The target is the transcription regulator AsnC/Lrp ligand binding domain-containing protein from Candidatus Woesearchaeota archaeon.

Target sequence: MARGIGNKKNKTVSEADLQVLTFLRGDGRQKLAELYRSTGIPISTLFDKLGMFKKNNIIDKYTVLLDFEKIGFAIRANLVIRAAPDTSEKLGSFLRTHGNVNNLWKINHGYDYMVEVILRNMNEVEEFTEKIQKEYNVMSVQAFYIVRDMKREGFLSDPVTIEQMFKKTSGE

Starting minibinder sequence: DREAYRKFKAVLAQADRLLAAEDEDEGELFIDFLDALSALDPELAEVLASSSGSPRELAEKFIDDNEEDYLDLFD

The predicted pose of the binder on its target:
Amino acid sequence: MARGIGNKKNKTVSEADLQVLTFLRGDGRQKLAELYRSTGIPISTLFDKLGMFKKNNIIDKYTVLLDFEKIGFAIRANLVIRAAPDTSEKLGSFLRTHGNVNNLWKINHGYDYMVEVILRNMNEVEEFTEKIQKEYNVMSVQAFYIVRDMKREGFLSDPVTIEQMFKKTSGE
Amino acid sequence: DREAYRKFKAVLAQADRLLAAEDEDEGELFIDFLDALSALDPELAEVLASSSGSPRELAEKFIDDNEEDYLDLFD
Repeated sequence: MARGIGNKKNKTVSEADLQVLTFLRGDGRQKLAELYRSTGIPISTLFDKLGMFKKNNIIDKYTVLLDFEKIGFAIRANLVIRAAPDTSEKLGSFLRTHGNVNNLWKINHGYDYMVEVILRNMNEVEEFTEKIQKEYNVMSVQAFYIVRDMKREGFLSDPVTIEQMFKKTSGE
Repeated sequence: DREAYRKFKAVLAQADRLLAAEDEDEGELFIDFLDALSALDPELAEVLASSSGSPRELAEKFIDDNEEDYLDLFD
């Protein structure tokens, strides 16, 4: 597949690399022996790949997905924010360091930020939105409450999909 | 610790051979695995040599129990 593309490793990740990453995306606690059984890749090669993924920041970090409602956080919302130009950076810093902010993105199309907040109840939502509106002169805040998850962290987490992706590529 | 990392990689190389082997070769390859392991951790090699269980299962368990200690040493 990558024949004649010696200096293009940065543009594509090998099928073996994606297979290993996909299994880890499904369960990050898998050990080398389980990865060997799942992939057929020799353990010494798997060990080298995991080391390389960590050293090169392909694997950013290991973490867990939580059911936030079961631990007392009933509200999960995405806020789309349009900030005033003169306060946008200060707002970004506030959001980045706020304990109820789970994800923060810089976005486009006349908006500045999309932020995922995790809160206990609607009173906390009101307090959060009032604070940013009052202190940072935001032009608009649109709240999108998550009713339920239908797919969460699913990208590159299904080995069947990766296999099909490479079948389609190599079918050329 | 570069020396321990190098010895661990040698143990993994022998594990590769053992895990890919035909059943009739398993005994000889387990000895090779244990020899590599004894250079790294001779007391553990003796424990595994006397353990019940298949050579493949014993090698897999060793790897699973120890690989994280060495991943931070990846160069």

All structures here, and all gains or losses in binding, are computed rather than measured.

## Round 1

What does E60D, in binder helix 4, do?

Prediction: Predicted affinity falls sharply. Glu60 touches target Ala33 and forms a salt bridge with Arg37, whereas the variant cannot be placed reliably. Aspartate keeps the charge but is probably too short to pair or pack well. The starting design remains the template.

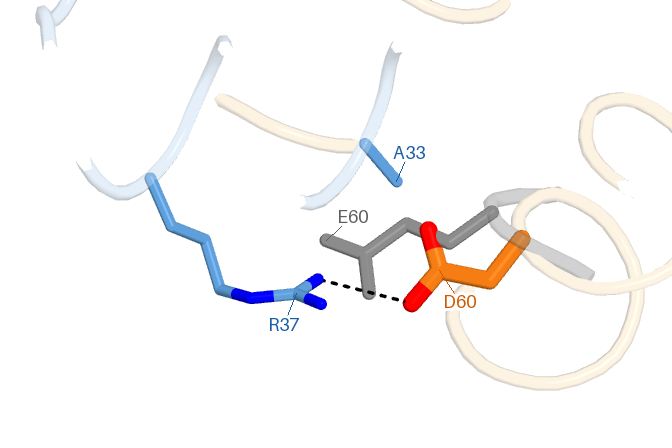
E60D beside target Ala33 and Arg37, with the old side chain gray, the new one orange and target residues blue. Each close-up shows one of several predicted models, with close polar atoms joined by dashes; the description keeps to bonds found in a majority of the models.

## Round 2

How does K9Q/D16Y, in helix 1, fare?

Prediction: Predicted affinity drops steeply, leaving no dependable bound model. In the template, Lys9 meets target Phe47 and pairs with Asp48, while Asp16 hydrogen-bonds to the target backbone at Ile43 and Ser44. A small carboxylate suits that helix start and tyrosine may not, though losing lysine's charge could also matter.

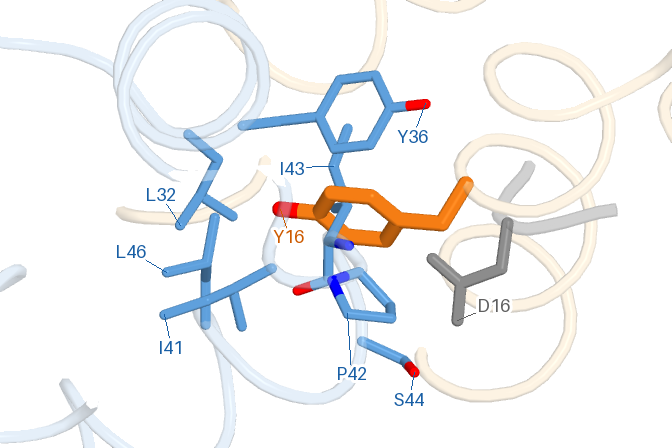
D16Y laid onto the earlier design's pose, with target Leu32, Tyr36, Ile41, Pro42, Ile43, Ser44 and Leu46.

## Round 3

What if D64N/E67Q turns two helix 4 acids into amides?

Prediction: Predicted affinity rises, and the variant becomes the template. Asn64 preserves aspartate's contact with target Lys31 and its hydrogen bond to the Ala33 backbone. Glu67 only rested against target Leu32; Gln67 also touches Lys31 and bonds to the Leu32 backbone. Amides can donate hydrogen bonds, which may explain the gain, but neither substitution is tested alone.

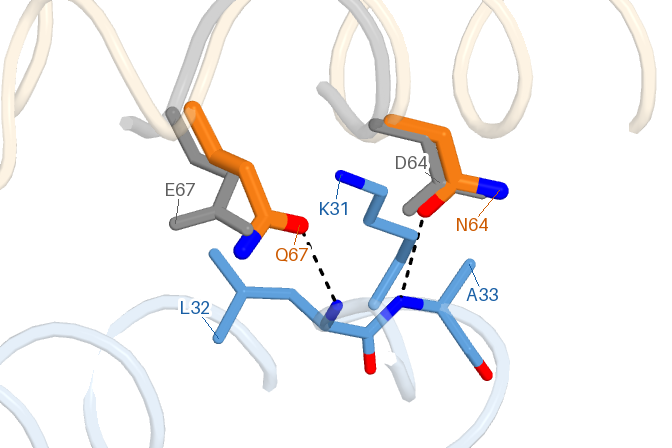
D64N/E67Q with target Lys31, Leu32 and Ala33.

## Round 4

What follows from N64L/L71W, in the same helix?

Prediction: A large fall in predicted affinity, with no trustworthy placement. Leucine's side chain cannot reproduce Asn64's bond to target Ala33, and tryptophan may crowd the spot where Leu71 meets target Phe47 and Leu50. Either could be responsible, and both are discarded.

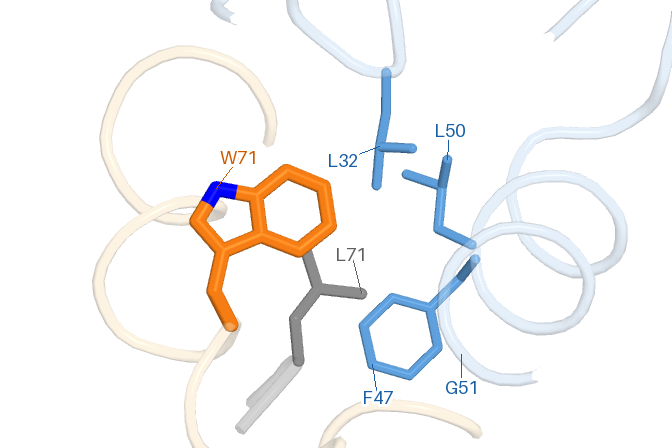
L71W with target Leu32, Phe47, Leu50 and Gly51.

## Round 5

How does helix 4 take E60Q/Y70W?

Prediction: Predicted affinity falls far below the template's, and the binding arrangement is uncertain. Glutamine removes the charge Glu60 offered target Arg37, while tryptophan enlarges the ring Tyr70 laid against target Phe47. Their effects cannot be separated.

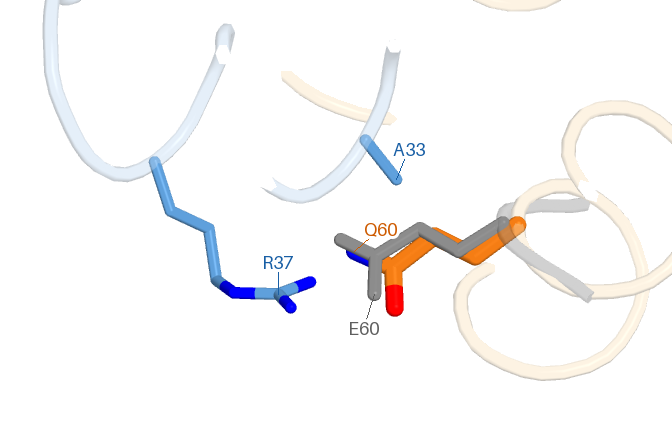
E60Q with target Ala33 and Arg37.

## Round 6

What does L71Y do by itself?

Prediction: It lowers predicted affinity greatly, so Leu71 stays. Both side chains lie against target Phe47 and Leu50, so the contacts do not explain the loss. Leucine's shape may simply fit better than a rigid ring.

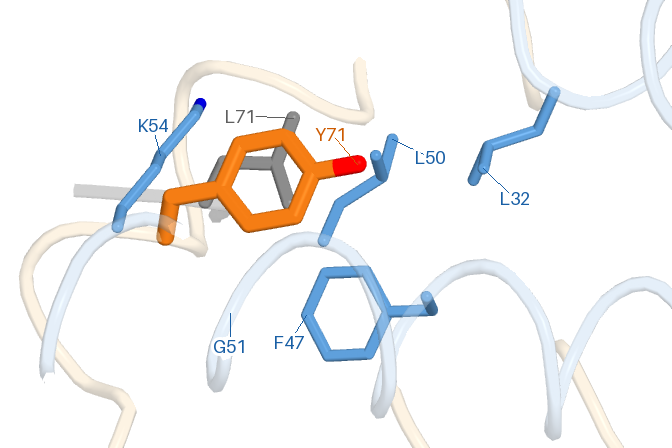
L71Y with target Leu32, Phe47, Leu50, Gly51 and Lys54.

## Round 7

What comes of F8T/L71I, spanning helices 1 and 4?

Prediction: Predicted affinity plunges, and no convincing complex emerges. The template keeps Phe8 and Leu71, both against target Phe47. Threonine offers much less nonpolar surface, and isoleucine branches nearer the backbone than leucine, so either might spoil that packing.

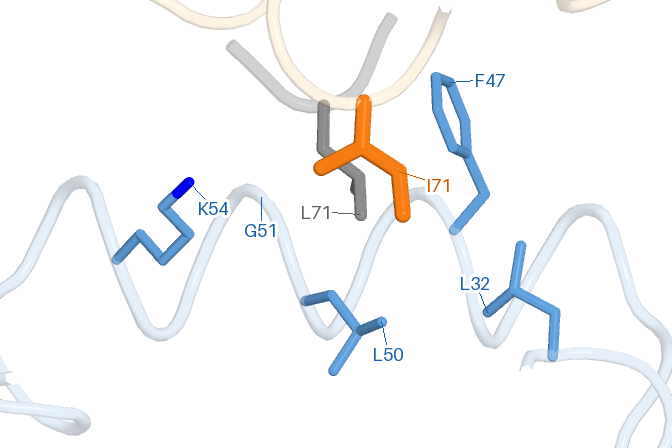
L71I with target Leu32, Phe47, Leu50, Gly51 and Lys54.

## Round 8

What is the effect of L44S, in binder helix 3?

Prediction: Predicted affinity goes up, giving a new template. Neither residue touches the target consistently. Elsewhere, binder Asn64 gains a hydrogen bond to the target's Leu32 backbone, and the backbone of binder Asp75 loses one to target Lys55. The benefit is presumably indirect, and its cause is unclear.

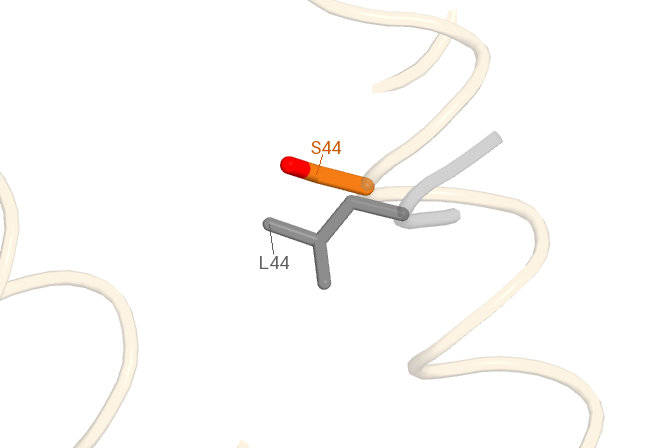
L44S in the binder, with no target residue near enough to draw.

## Round 9

How does Y70L/F74Y, in helix 4 and the following loop, compare?

Prediction: Predicted affinity falls heavily, and the template stands. Leu70 only grazes target Phe47, where Tyr70 sat against it. Tyr74 retains phenylalanine's contacts with target Gly51, Met52 and Lys55 and adds Asp48. Lost aromatic packing at position 70 seems the likelier cause.

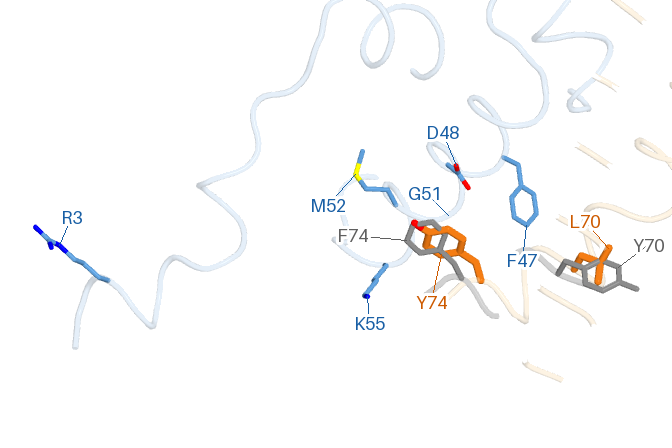
Y70L/F74Y with target Arg3, Phe47, Asp48, Gly51, Met52 and Lys55.

## Round 10

What happens with K9Y/D16S, in helix 1?

Prediction: Predicted affinity sinks well below the template's, with no reliable bound structure. Tyrosine cannot replace Lys9's salt bridge to target Asp48. Serine, short and neutral, may be a poor stand-in for Asp16 at target Ile43 and Ser44.

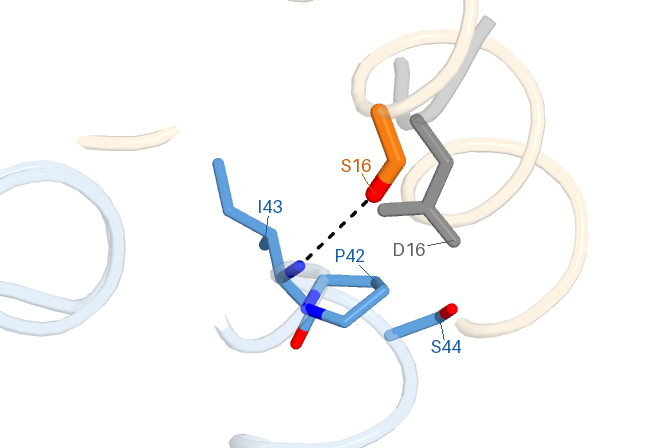
D16S with target Pro42, Ile43 and Ser44.

## Round 11

Where does F8W/D16I lead?

Prediction: To a steep fall in predicted affinity and an unresolved placement, so neither is kept. Isoleucine's side chain cannot make Asp16's hydrogen bonds to target Ile43 and Ser44, and tryptophan may be too bulky for Phe8's place beside target Phe47.

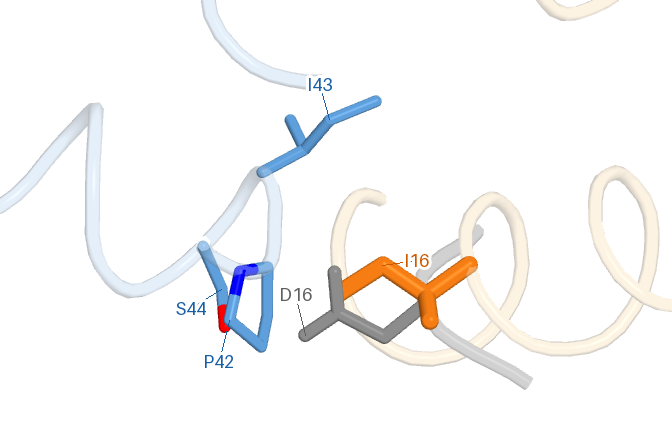
D16I with target Pro42, Ile43 and Ser44.

## Round 12

What does E60L/F74Y, in helix 4 and the following loop, bring?

Prediction: Predicted affinity rises, and both substitutions enter the template. Leu60 keeps the contact with target Ala33 and adds Ile43, both fitting nonpolar partners, while binder Glu57 takes over the salt bridge to target Arg37. Tyr74 again adds target Asp48. Neither substitution earns sole credit, but the result strengthens the suspicion of Y70L in round 9.

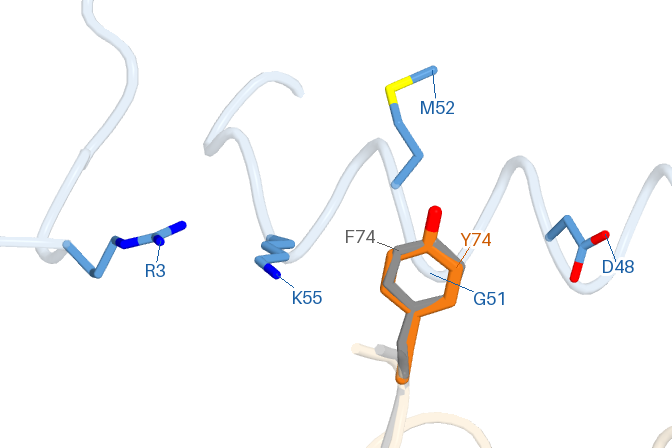
F74Y with target Arg3, Asp48, Gly51, Met52 and Lys55.

## Round 13

How does L19Y/Q67H, in helices 1 and 4, perform?

Prediction: Predicted affinity falls markedly, and the template is unchanged. Tyr19 adds target Ile43 to leucine's Tyr36 contact. His67 reaches target Phe47 but gives up glutamine's bond to the Leu32 backbone. Binder Asn64 also loses a bond to target Glu34, and binder Leu12 and Asp16 lose packing against target Ile43 and Pro42, respectively. The new ring contacts apparently cannot compensate.

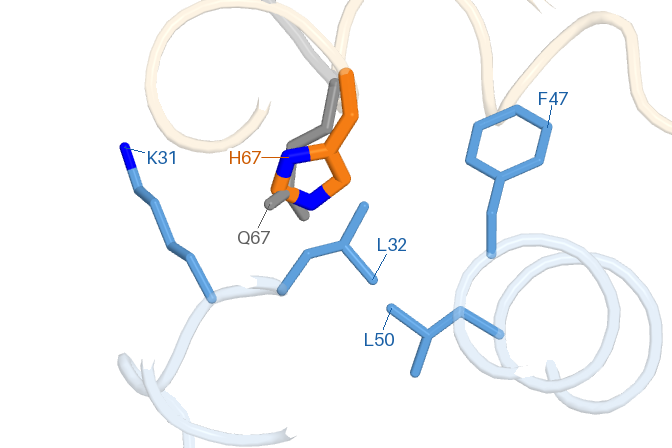
Q67H with target Lys31, Leu32, Phe47 and Leu50.

## Round 14

What if Y5R/K9R places two arginines in helix 1?

Prediction: Predicted affinity falls, so the pair is set aside. Both positions still touch target Phe47, and Arg9 keeps the salt bridge while adding packing against target Ser44 and Asp48. Across the interface, however, binder Leu60 leaves target Ile43, and Asn64 trades its bonds to the target's Leu32 and Ala33 backbone for one to Lys31. The cost may lie in this shift of helix 4 contacts.

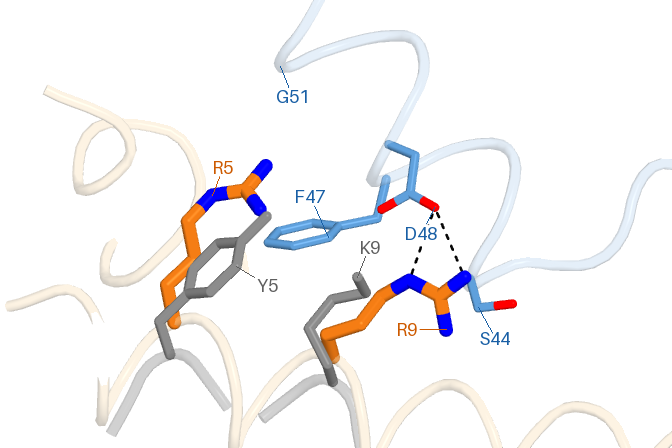
Y5R/K9R with target Ser44, Phe47, Asp48 and Gly51.

## Round 15

What does L60Y alone do in helix 4?

Prediction: Predicted affinity drops sharply, and Leu60 stays. Tyrosine touches target Ala33 and Tyr36 instead of Ala33 and Ile43. Nearby, binder Asn64 loses its packing against target Ala33 and its bonds to Leu32 and Glu34. The larger ring probably disturbs this network more than a salt bridge gained between binder Glu68 and target Lys31 can offset.

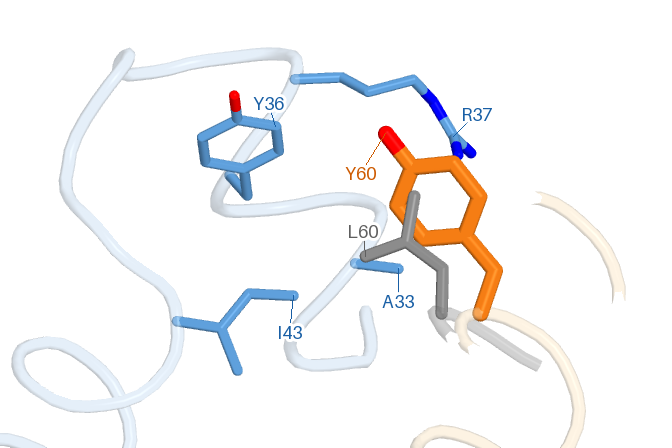
L60Y with target Ala33, Tyr36, Arg37 and Ile43.

## Round 16

What results from D16T/Y74K, in helix 1 and the terminal loop?

Prediction: Predicted affinity falls a long way, and the template holds. Thr16 still bonds to target Ser44 but lacks aspartate's Ile43 bond and Pro42 contact. Lys74 makes no lasting contact where tyrosine covered target Asp48, Gly51, Met52 and Lys55. Binder Leu12 and Leu60 also lose target Ile43. Both substitutions plausibly contribute.

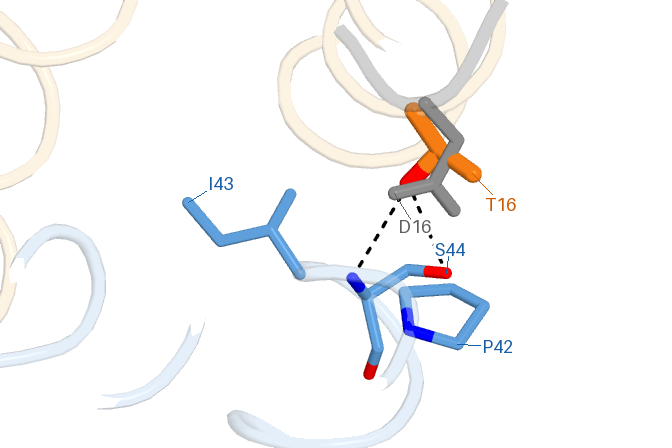
D16T with target Pro42, Ile43 and Ser44.

## What the target wants

The best design is the round 12 template, carrying L44S/E60L/D64N/E67Q/F74Y. Its interface is confidently modelled, and its predicted affinity is far above the start's.

Final sequence: DREAYRKFKAVLAQADRLLAAEDEDEGELFIDFLDALSALDPESAEVLASSSGSPRELALKFINDNQEDYLDLYD

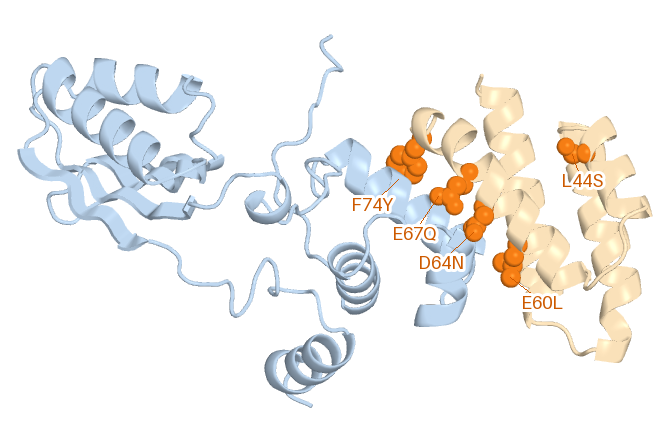
The final complex, target pale blue and binder pale orange, with side chains that differ from the start as orange spheres.

The predictions favor surrounding target Phe47 with binder Tyr5, Phe8, Leu12, Tyr70 and Leu71, and covering target Leu32, Ala33 and Ile43 with aliphatic Leu60 and Ile63. They also favor hydrogen bonds to the target backbone: from aspartate at binder position 16 to Ile43 and Ser44, and from amides at 64 and 67 around Leu32 and Ala33. An aromatic residue at 74 covers target Gly51 and Met52, while binder Lys9, Glu57, Asp72 and Asp75 pair with target Asp48, Arg37, Lys54 and Lys55, respectively. Away from the interface, serine is preferred to leucine at binder position 44.

The predictions argue most directly against aspartate or tyrosine at 60 and tyrosine at 71. Every replacement of binder Phe8, Lys9, Asp16 or Tyr70 also accompanies lower predicted affinity, though always alongside another substitution, so those warnings are less certain.